# Mutating a minibinder against cytochrome c

The target is cytochrome c from a Gammaproteobacteria bacterium.

Target sequence: MKKIPVLVVLILPFIASCSQSESINKNINNRWYTQNQVDEGKKIFVNNCAECHGKSGEGITADWRKKQKDGSYPPPPLDNSAHAWHHPLKLLKLTVNVGGTQIGGKMPAFKDKLSNQQIESAVAYFQNFWNDDIYSRWKKRGGLK

Starting minibinder sequence: MEKEIKEFAKYLKEKSPEDYKKFIDFYNSAEDEYQRDILKRFVKAYKNNGNLTKEAALYLLLL

The predicted pose of the binder on its target:
């Protein structure tokens, strides 16, 4: 008589559908922002920021510390290579809000084009260019104050 | 140029000792001509306008 073999319970992993979706509404890598903010911020950054700061915040000139012919500085990088990670979140958002024209720069003010929430999402997106070492140092220096 | 920075530092010391300390620390830590020129531009913009907007004043004080 043929016994039904003791079948090991097959664990069916939901590889295609469940592996990545649960993180979209949670803070990423113990950071202040969510995947939703990064995704929304990408749309804003591509449309408003990337032309001047580069698609990955790398800047658009070889030497961003050198004055252009008109006496202004080029748009600085927003990644690990420049000074954006030296500033707290409040200052990063304020800079996008008011721009740089008061100090002879060419960055426009976004206060009349973008909401405060949209500005915050754009900042979240470019902070995502920072590696975990840089983000951790930023936070320890009071980046969230 | 040093005179303009001293005048701004004196104003900031009266307004906010905490922000004065941040400004002095930034001024003393400026390592290159780029950082010093940016600081000079902030101070000049403050002096020329006579009254910064609230947002611009916060920007200068958070450096």
């Amino acid at each position: 008589m043929k016994k039904i073999p003791v079948l090991v319970v097959l664990i069916l992993p939901f590889i295609a559908s469940c592996s990545q979706s649960e993180s979209i509404n949670k803070n990423i890598n113990n950071r202040w922002y969510t995947q939703n903010q990064v995704d929304e911020g990408k749309k804003i950054f591509v449309n408003n920021c990337a032309e001047c700061h580069g698609k990955s915040g790398e800047g658009i000139t070889a030497d961003w510390r050198k004055k252009q012919k008109d006496g202004s500085y080029p748009p600085p990088p927003l990644d690990n290579s420049a000074h954006a990670w030296h500033h707290p979140l409040k200052l990063l958002k304020l800079t996008v809000n008011v721009g740089g024209t008061q100090i002879g720069g060419k960055m426009p003010a976004f206060k009349d084009k973008l909401s405060n929430q949209q500005i915050e999402s754009a900042v979240a997106y470019f902070q995502n260019f920072w590696n975990d070492d840089i983000y951790s140092r930023w936070k320890k220096r009071g980046g969230l104050k | 140029m040093e005179k303009e920075i001293k005048e701004f530092a004196k104003y900031l010391k009266e307004k906010s000792p905490e922000d004065y300390k941040k400004f002095i620390d930034f001024y003393n830590s400026a390592e290159d001509e780029y950082q010093r020129d940016i600081l000079k531009r902030f101070v000049k913009a403050y002096k020329n306008n006579g009254n910064l907007t609230k947002e611009a004043a916060l920007y200068l004080l958070l450096l």

All structures and effects described here came from a structure prediction model rather than from measurement, and real binding may differ.

## 1. D37N/L63F

The first candidate removed the negative charge from D37 in the binder's third helix and made the terminal L63 aromatic. The starting design had no reliable placement on the target, so neither residue had known partners.

This candidate ranked lower, and the starting design remained the current lead. The model could not settle on a binding mode for it either, leaving no contacts to explain the decline.

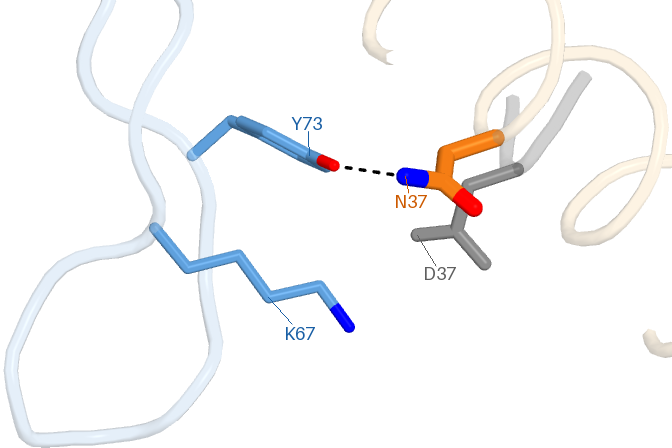
Binder mutation D37N is shown with target K67 and Y73, with the old side chain in gray, the new one in orange and target residues in blue. Each close-up shows one of several predicted models, with close polar atoms joined by dashes; the text goes by what most predictions agree on, which may be fewer bonds.

## 2. Y34L/L63M

Y34L replaced an aromatic ring in the binder's third helix with a branched aliphatic group, while L63M made the last side chain more flexible. Neither original residue had contacts that could be assigned.

The result was a poorer predicted binder, and both mutations were dropped. Its position on the target was still uncertain, so the cost could not be traced to a particular interaction.

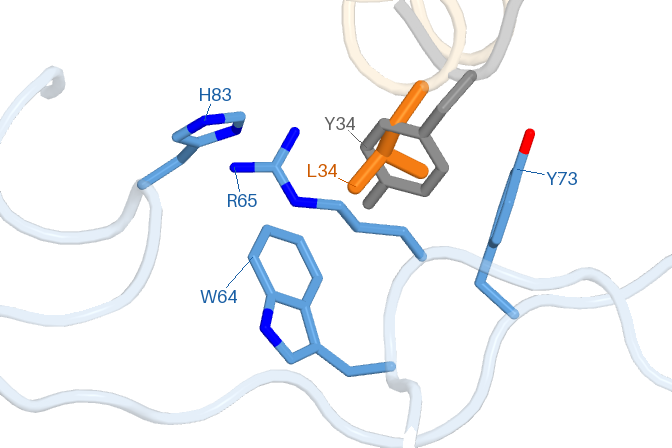
Binder mutation Y34L is shown with target W64, R65, Y73 and H83.

## 3. A56G/L62A

Both mutations trimmed side chains in the binder's fourth helix, where A56 and L62 had no established target partners.

The candidate ranked about level with the starting design, which was retained. The complex remained poorly defined. A neutral result under these conditions said little about what either side chain might contribute to a well-formed interface.

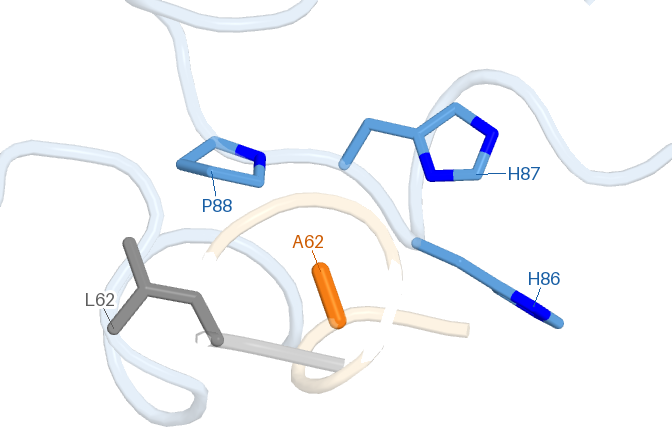
Binder mutation L62A is shown with target H86, H87 and P88, with the old binder laid onto the new pose.

## 4. I38V/R41L

In the binder's third helix, I38V shortened a hydrophobic side chain and R41L exchanged a positive charge for a bulky nonpolar group. What the original residues touched was unknown.

The candidate was predicted to bind more weakly and was set aside. Once again, no dependable arrangement emerged from which to infer a reason.

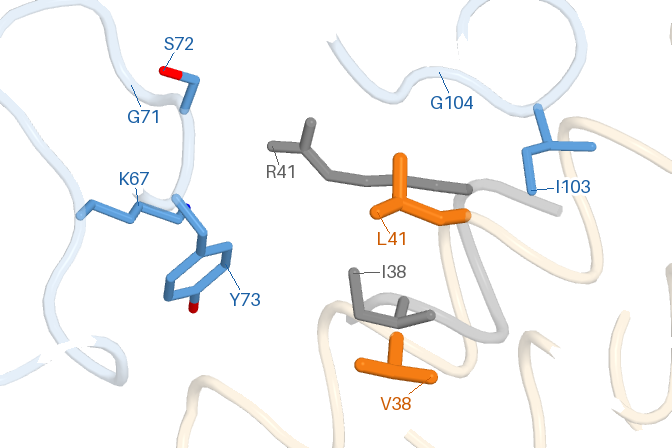
Binder mutations R41L and I38V are shown with target K67, G71, S72, Y73, I103 and G104.

## 5. E33Q/R41G/E55D

This candidate neutralized E33 and removed the side chain of R41, both in the binder's third helix. It also shortened the acidic E55 in the fourth helix by one carbon. None of these residues had defined contacts beforehand.

It ranked far higher and became the current lead, with a binding mode the model could now place confidently. Binder Q33 grazed target Y73, G41 just reached target I103, and D55 packed against target V98.

Glycine may have made room for the helix to approach the target, which would fit the lack of benefit from a bulky leucine at 41. The shorter aspartate may also have fitted better beside V98. Because the mutations arrived together, none could be credited alone.

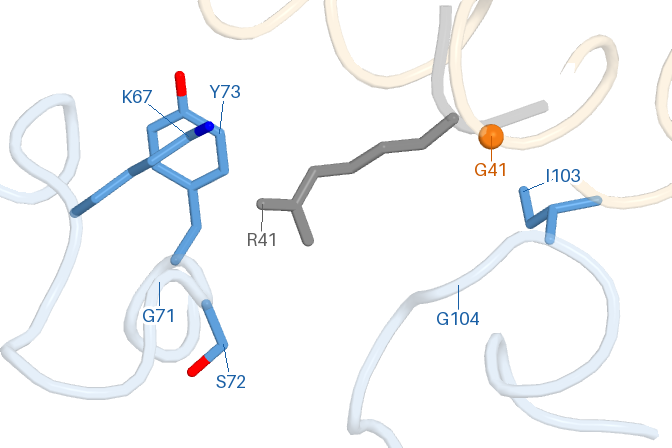
Binder mutation R41G is shown with target K67, G71, S72, Y73, I103 and G104.

## 6. E31F/D55E

E31F put an aromatic ring in a binder loop, where the glutamate had lightly touched target H83 and H86. D55E restored the longer acid at the position resting on target V98.

Predicted binding was much weaker, and the current lead was kept. The candidate no longer had a well-defined place on the target. Both this design and the starting one had glutamate at 55 and lacked a clear binding mode, hinting that length mattered there, although E31F could equally have caused the loss.

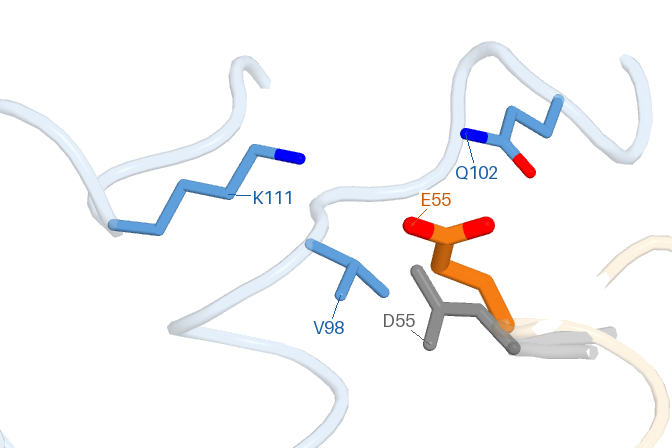
Binder mutation D55E is shown with target V98, Q102 and K111.

## 7. Y59M

Y59, in the binder's fourth helix, lay against target L91, L94, T95 and I103. This mutation replaced its rigid ring and hydroxyl with a slender, flexible methionine.

The candidate was a better predicted binder and took over as the current lead. Binder M59 still packed on target L91, L94 and T95 but no longer reached I103. Methionine probably conformed more easily to this largely nonpolar face of the target helix, suggesting that fit counted for more than reach.

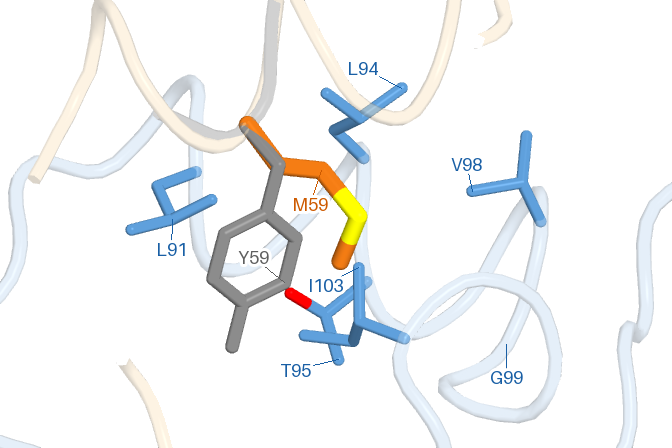
Binder mutation Y59M is shown with target L91, L94, T95, V98, G99 and I103.

## 8. A56L

The small A56, also in the binder's fourth helix, made only glancing contact with target Q102 and I103. Leucine added hydrophobic bulk at this spot.

The candidate ranked lower, so alanine stayed. Binder L56 did pack against Q102 and I103, but the hydrogen bonds from binder T53 and D55 to target Q102 disappeared, as did the one from binder D32 to target H83. The larger side chain likely nudged the partners out of alignment, gaining local packing at the expense of polar interactions.

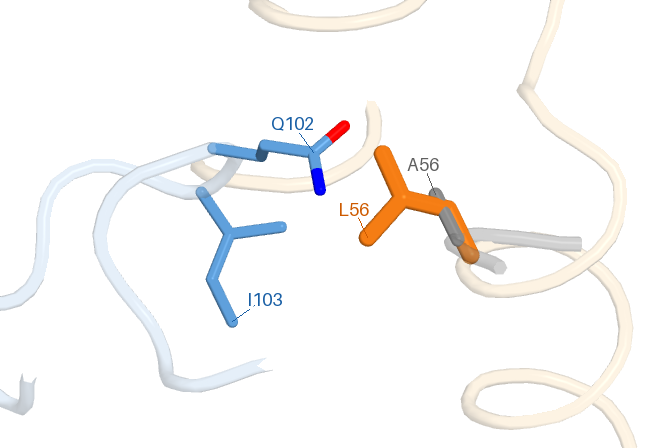
Binder mutation A56L is shown with target Q102 and I103.

## 9. D32Y/F42W/L63A

Binder D32, in a loop, formed a salt bridge with target R65 and a hydrogen bond with target H83. F42, in the third helix, packed on target I103, while the terminal L63 only brushed target L91. The candidate enlarged the first two residues and shortened the last.

It proved a far poorer predicted binder and was discarded. The model could no longer position it reliably. Tyrosine could not have preserved the salt bridge, and tryptophan may have crowded I103, but these effects were not separated.

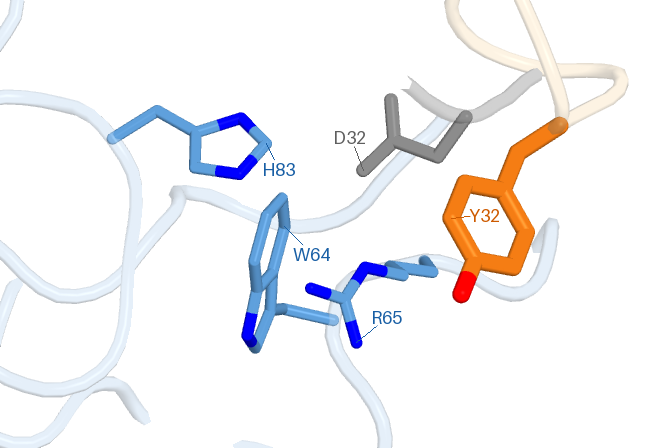
Binder mutation D32Y is shown with target W64, R65 and H83.

## 10. D55Y/L63T

In the current lead, binder D55 packed on target V98 and hydrogen-bonded to target Q102, and L63 lay at the edge of target L91. The mutations introduced a large aromatic at 55 and a small polar residue at 63.

The ranking fell sharply, and neither mutation was kept. The binder shifted, with Y55 still on V98 but no longer bonded to Q102, and T63 skimming target R141. Binder Y34 gained packing on target R65, yet M59 left target L91, and the bonds from binder D32 to target H83 and binder T53 to target Q102 were lost. The tyrosine may have been too large for the original arrangement, though L63T could have contributed.

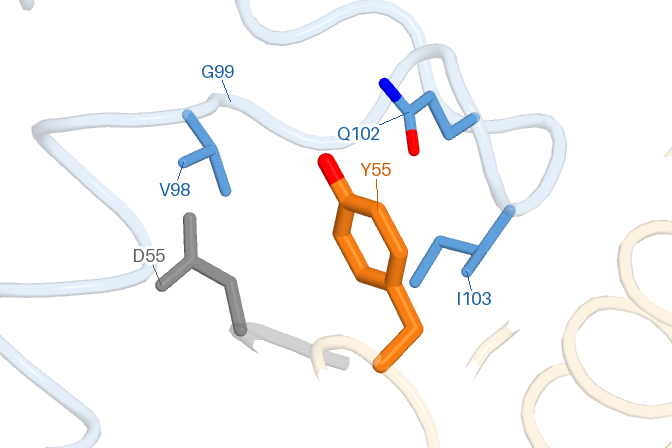
Binder mutation D55Y is shown with target V98, G99, Q102 and I103, with the old binder laid onto the new pose.

## 11. E31L/Y34W/D55K

E31L made a binder loop residue nonpolar at the fringe of target H83 and H86. Y34W enlarged the ring that packed on target W64, Y73 and H83. D55K reversed the charge of the residue engaging target V98 and Q102.

This candidate was predicted to bind far more weakly, leaving the current lead in place. No trustworthy binding mode remained. Tryptophan may have overfilled the aromatic patch, and lysine could not accept a hydrogen bond as aspartate did, but the blame could not be assigned to one mutation.

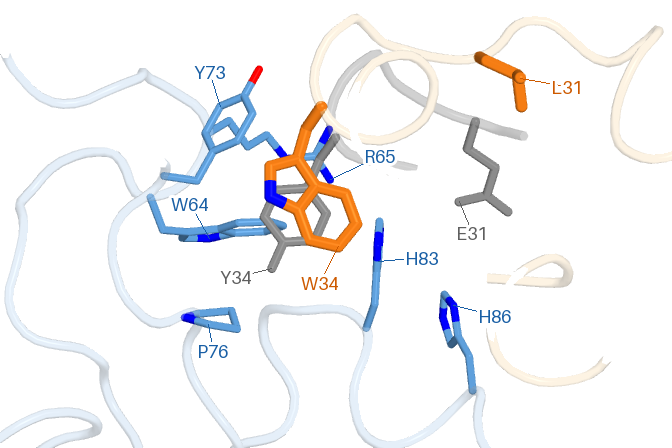
Binder mutations Y34W and E31L are shown with target W64, R65, Y73, P76, H83 and H86.

## 12. D32N/D55T

Both binder aspartates became neutral polar residues of similar size. D32 had paired with target R65 and H83, and D55 with target V98 and Q102.

The candidate ranked below the current lead and was not carried forward. Binder N32 retained only faint contact with R65 and H83, while T55 packed on V98 and Q102 without the hydrogen bond. Binder Y34 traded target H83 for R65, and binder L62 gained target P88. The added packing apparently did not make up for the lost salt bridge and hydrogen bonds, suggesting that similar size alone was not enough.

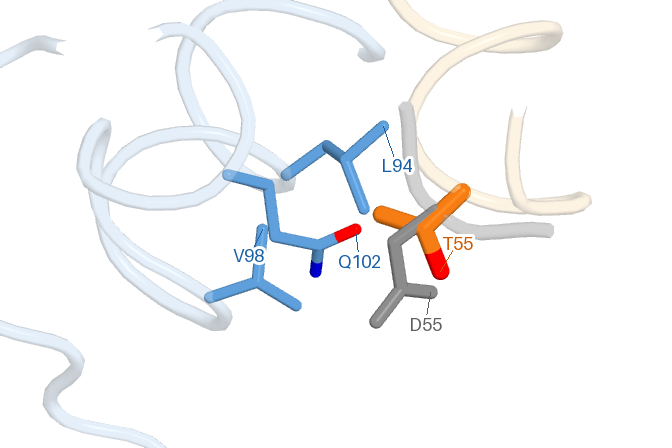
Binder mutation D55T is shown with target L94, V98 and Q102.

## 13. D19A/Q35E

D19, in the binder's second helix, had no consistent contact with the target. Q35, in the third helix, packed on target H83. The mutations removed a negative charge from the first site and added one at the second.

Tighter binding was predicted, making this candidate the current lead. Binder E35 kept the packing on H83 and added a hydrogen bond to target H86, although binder Y34 lost its contact with H83. A19 made no steady target contact.

A carboxylate is a good acceptor for a histidine NH, so the new bond was a plausible source of the gain. An indirect contribution from alanine, which favors helices, could not be excluded.

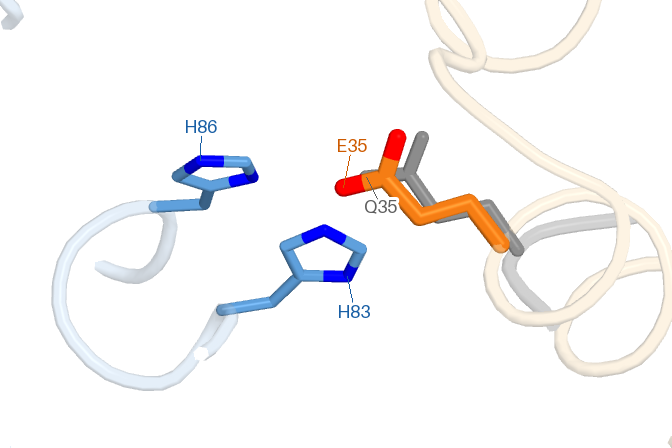
Binder mutation Q35E is shown with target H83 and H86.

## 14. L58E

Binder L58, in the fourth helix, packed against target L94. The mutation swapped this nonpolar side chain for a charged one.

Predicted binding was essentially unchanged, and the current lead kept its leucine. Binder E58 also packed on L94. The position was probably exposed enough for glutamate to rest its carbon chain on the target while leaving its charge in water.

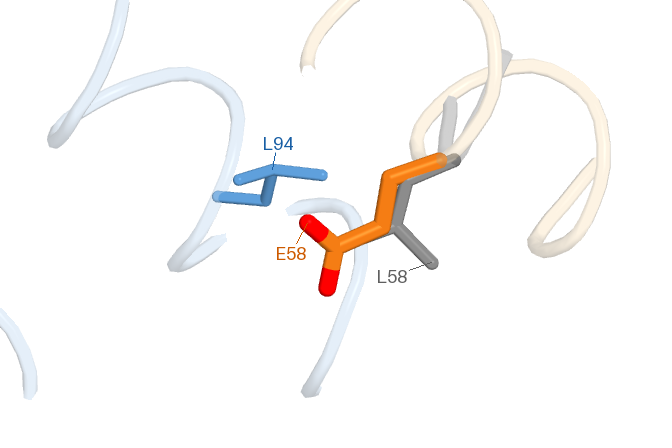
Binder mutation L58E is shown with target L94.

## 15. L62P

Near the end of the binder's fourth helix, L62 packed against target K90 and L91. Here it became proline.

The candidate ranked far lower and was rejected, with its placement on the target now uncertain. Proline lacks both leucine's reach and the backbone NH used in helical hydrogen bonding, so it may have removed packing and distorted the helix end. Alanine had been tolerated here alongside A56G, but in a design with no defined interface to lose.

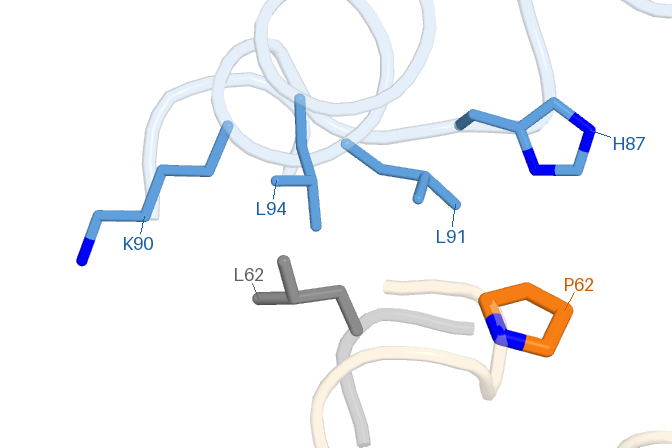
Binder mutation L62P is shown with target H87, K90, L91 and L94, with the variant laid onto the earlier design's pose.

## 16. E35Y

Binder E35, in the third helix, packed on target H83 and hydrogen-bonded to target H86. Tyrosine replaced its carboxylate with a larger, neutral ring bearing a hydroxyl.

This was a poorer predicted binder, so glutamate was retained. Binder Y35 packed on and hydrogen-bonded to H83, but the bond to H86 was gone, and binder D32 lost its own bond to H83. Tyrosine seemed to displace an existing partner of H83, whereas glutamate had allowed both histidines to be engaged.

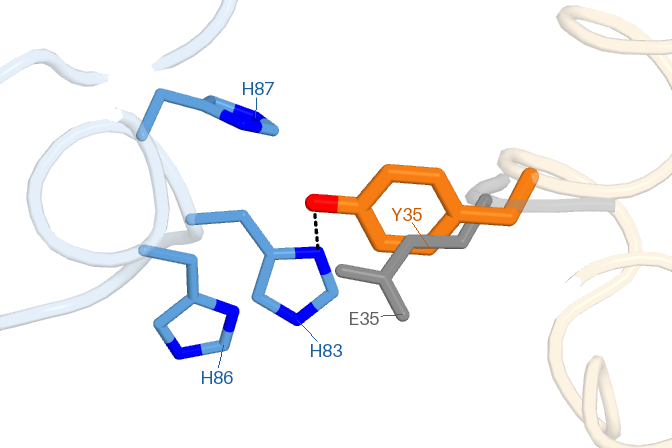
Binder mutation E35Y is shown with target H83, H86 and H87.

## What this target wants from a binder

The best design was candidate 13, carrying D19A/E33Q/Q35E/R41G/E55D/Y59M. It ranked far above the starting design and had a confidently predicted interface.

Final minibinder sequence: MEKEIKEFAKYLKEKSPEAYKKFIDFYNSAEDQYERDILKGFVKAYKNNGNLTKDAALMLLLL

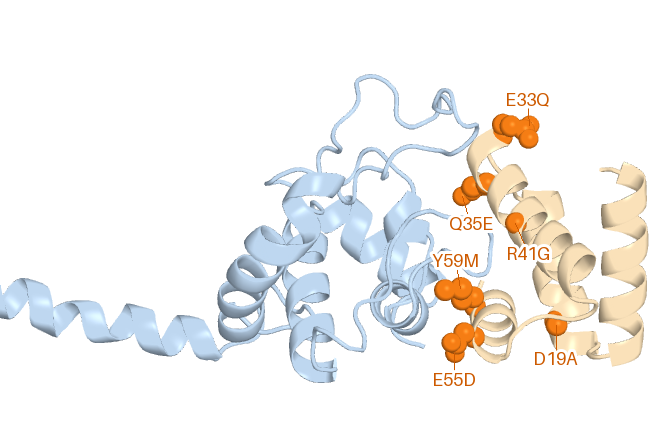
The whole final complex is shown with the target in pale blue, the binder in pale orange and side chains that differ from the start as orange spheres.

The predictions favored acidic side chains facing the target's basic residues and histidines. Binder D32 paired with target R65 and H83, and E35 with H83 and H86. Binder D37 formed a salt bridge with target K67 and a hydrogen bond with Y73. Around these, binder Y34 packed on target W64 and Y73, E31 on H86, and F26 on H87.

On the target's nonpolar surface, the predictions favored a flexible methionine at binder position 59 against L91, L94 and T95. Binder L62 covered target K90 and L91, and F42 rested on I103. Binder position 58 accepted either leucine or glutamate against target L94. Nearby, the best design held target Q102 with the short polar T53 and D55, the latter also packing on V98. Alanine at 56 and glycine at 41 appeared to leave useful room, although the glycine was never tested alone.

The predictions argued against leucine at binder position 56, tyrosine at 35 and proline at 62. Every candidate that replaced D32 or D55 also ranked lower, though always with other mutations present. Overall, they favored preserving the salt bridges and hydrogen bonds over adding bulk for extra packing.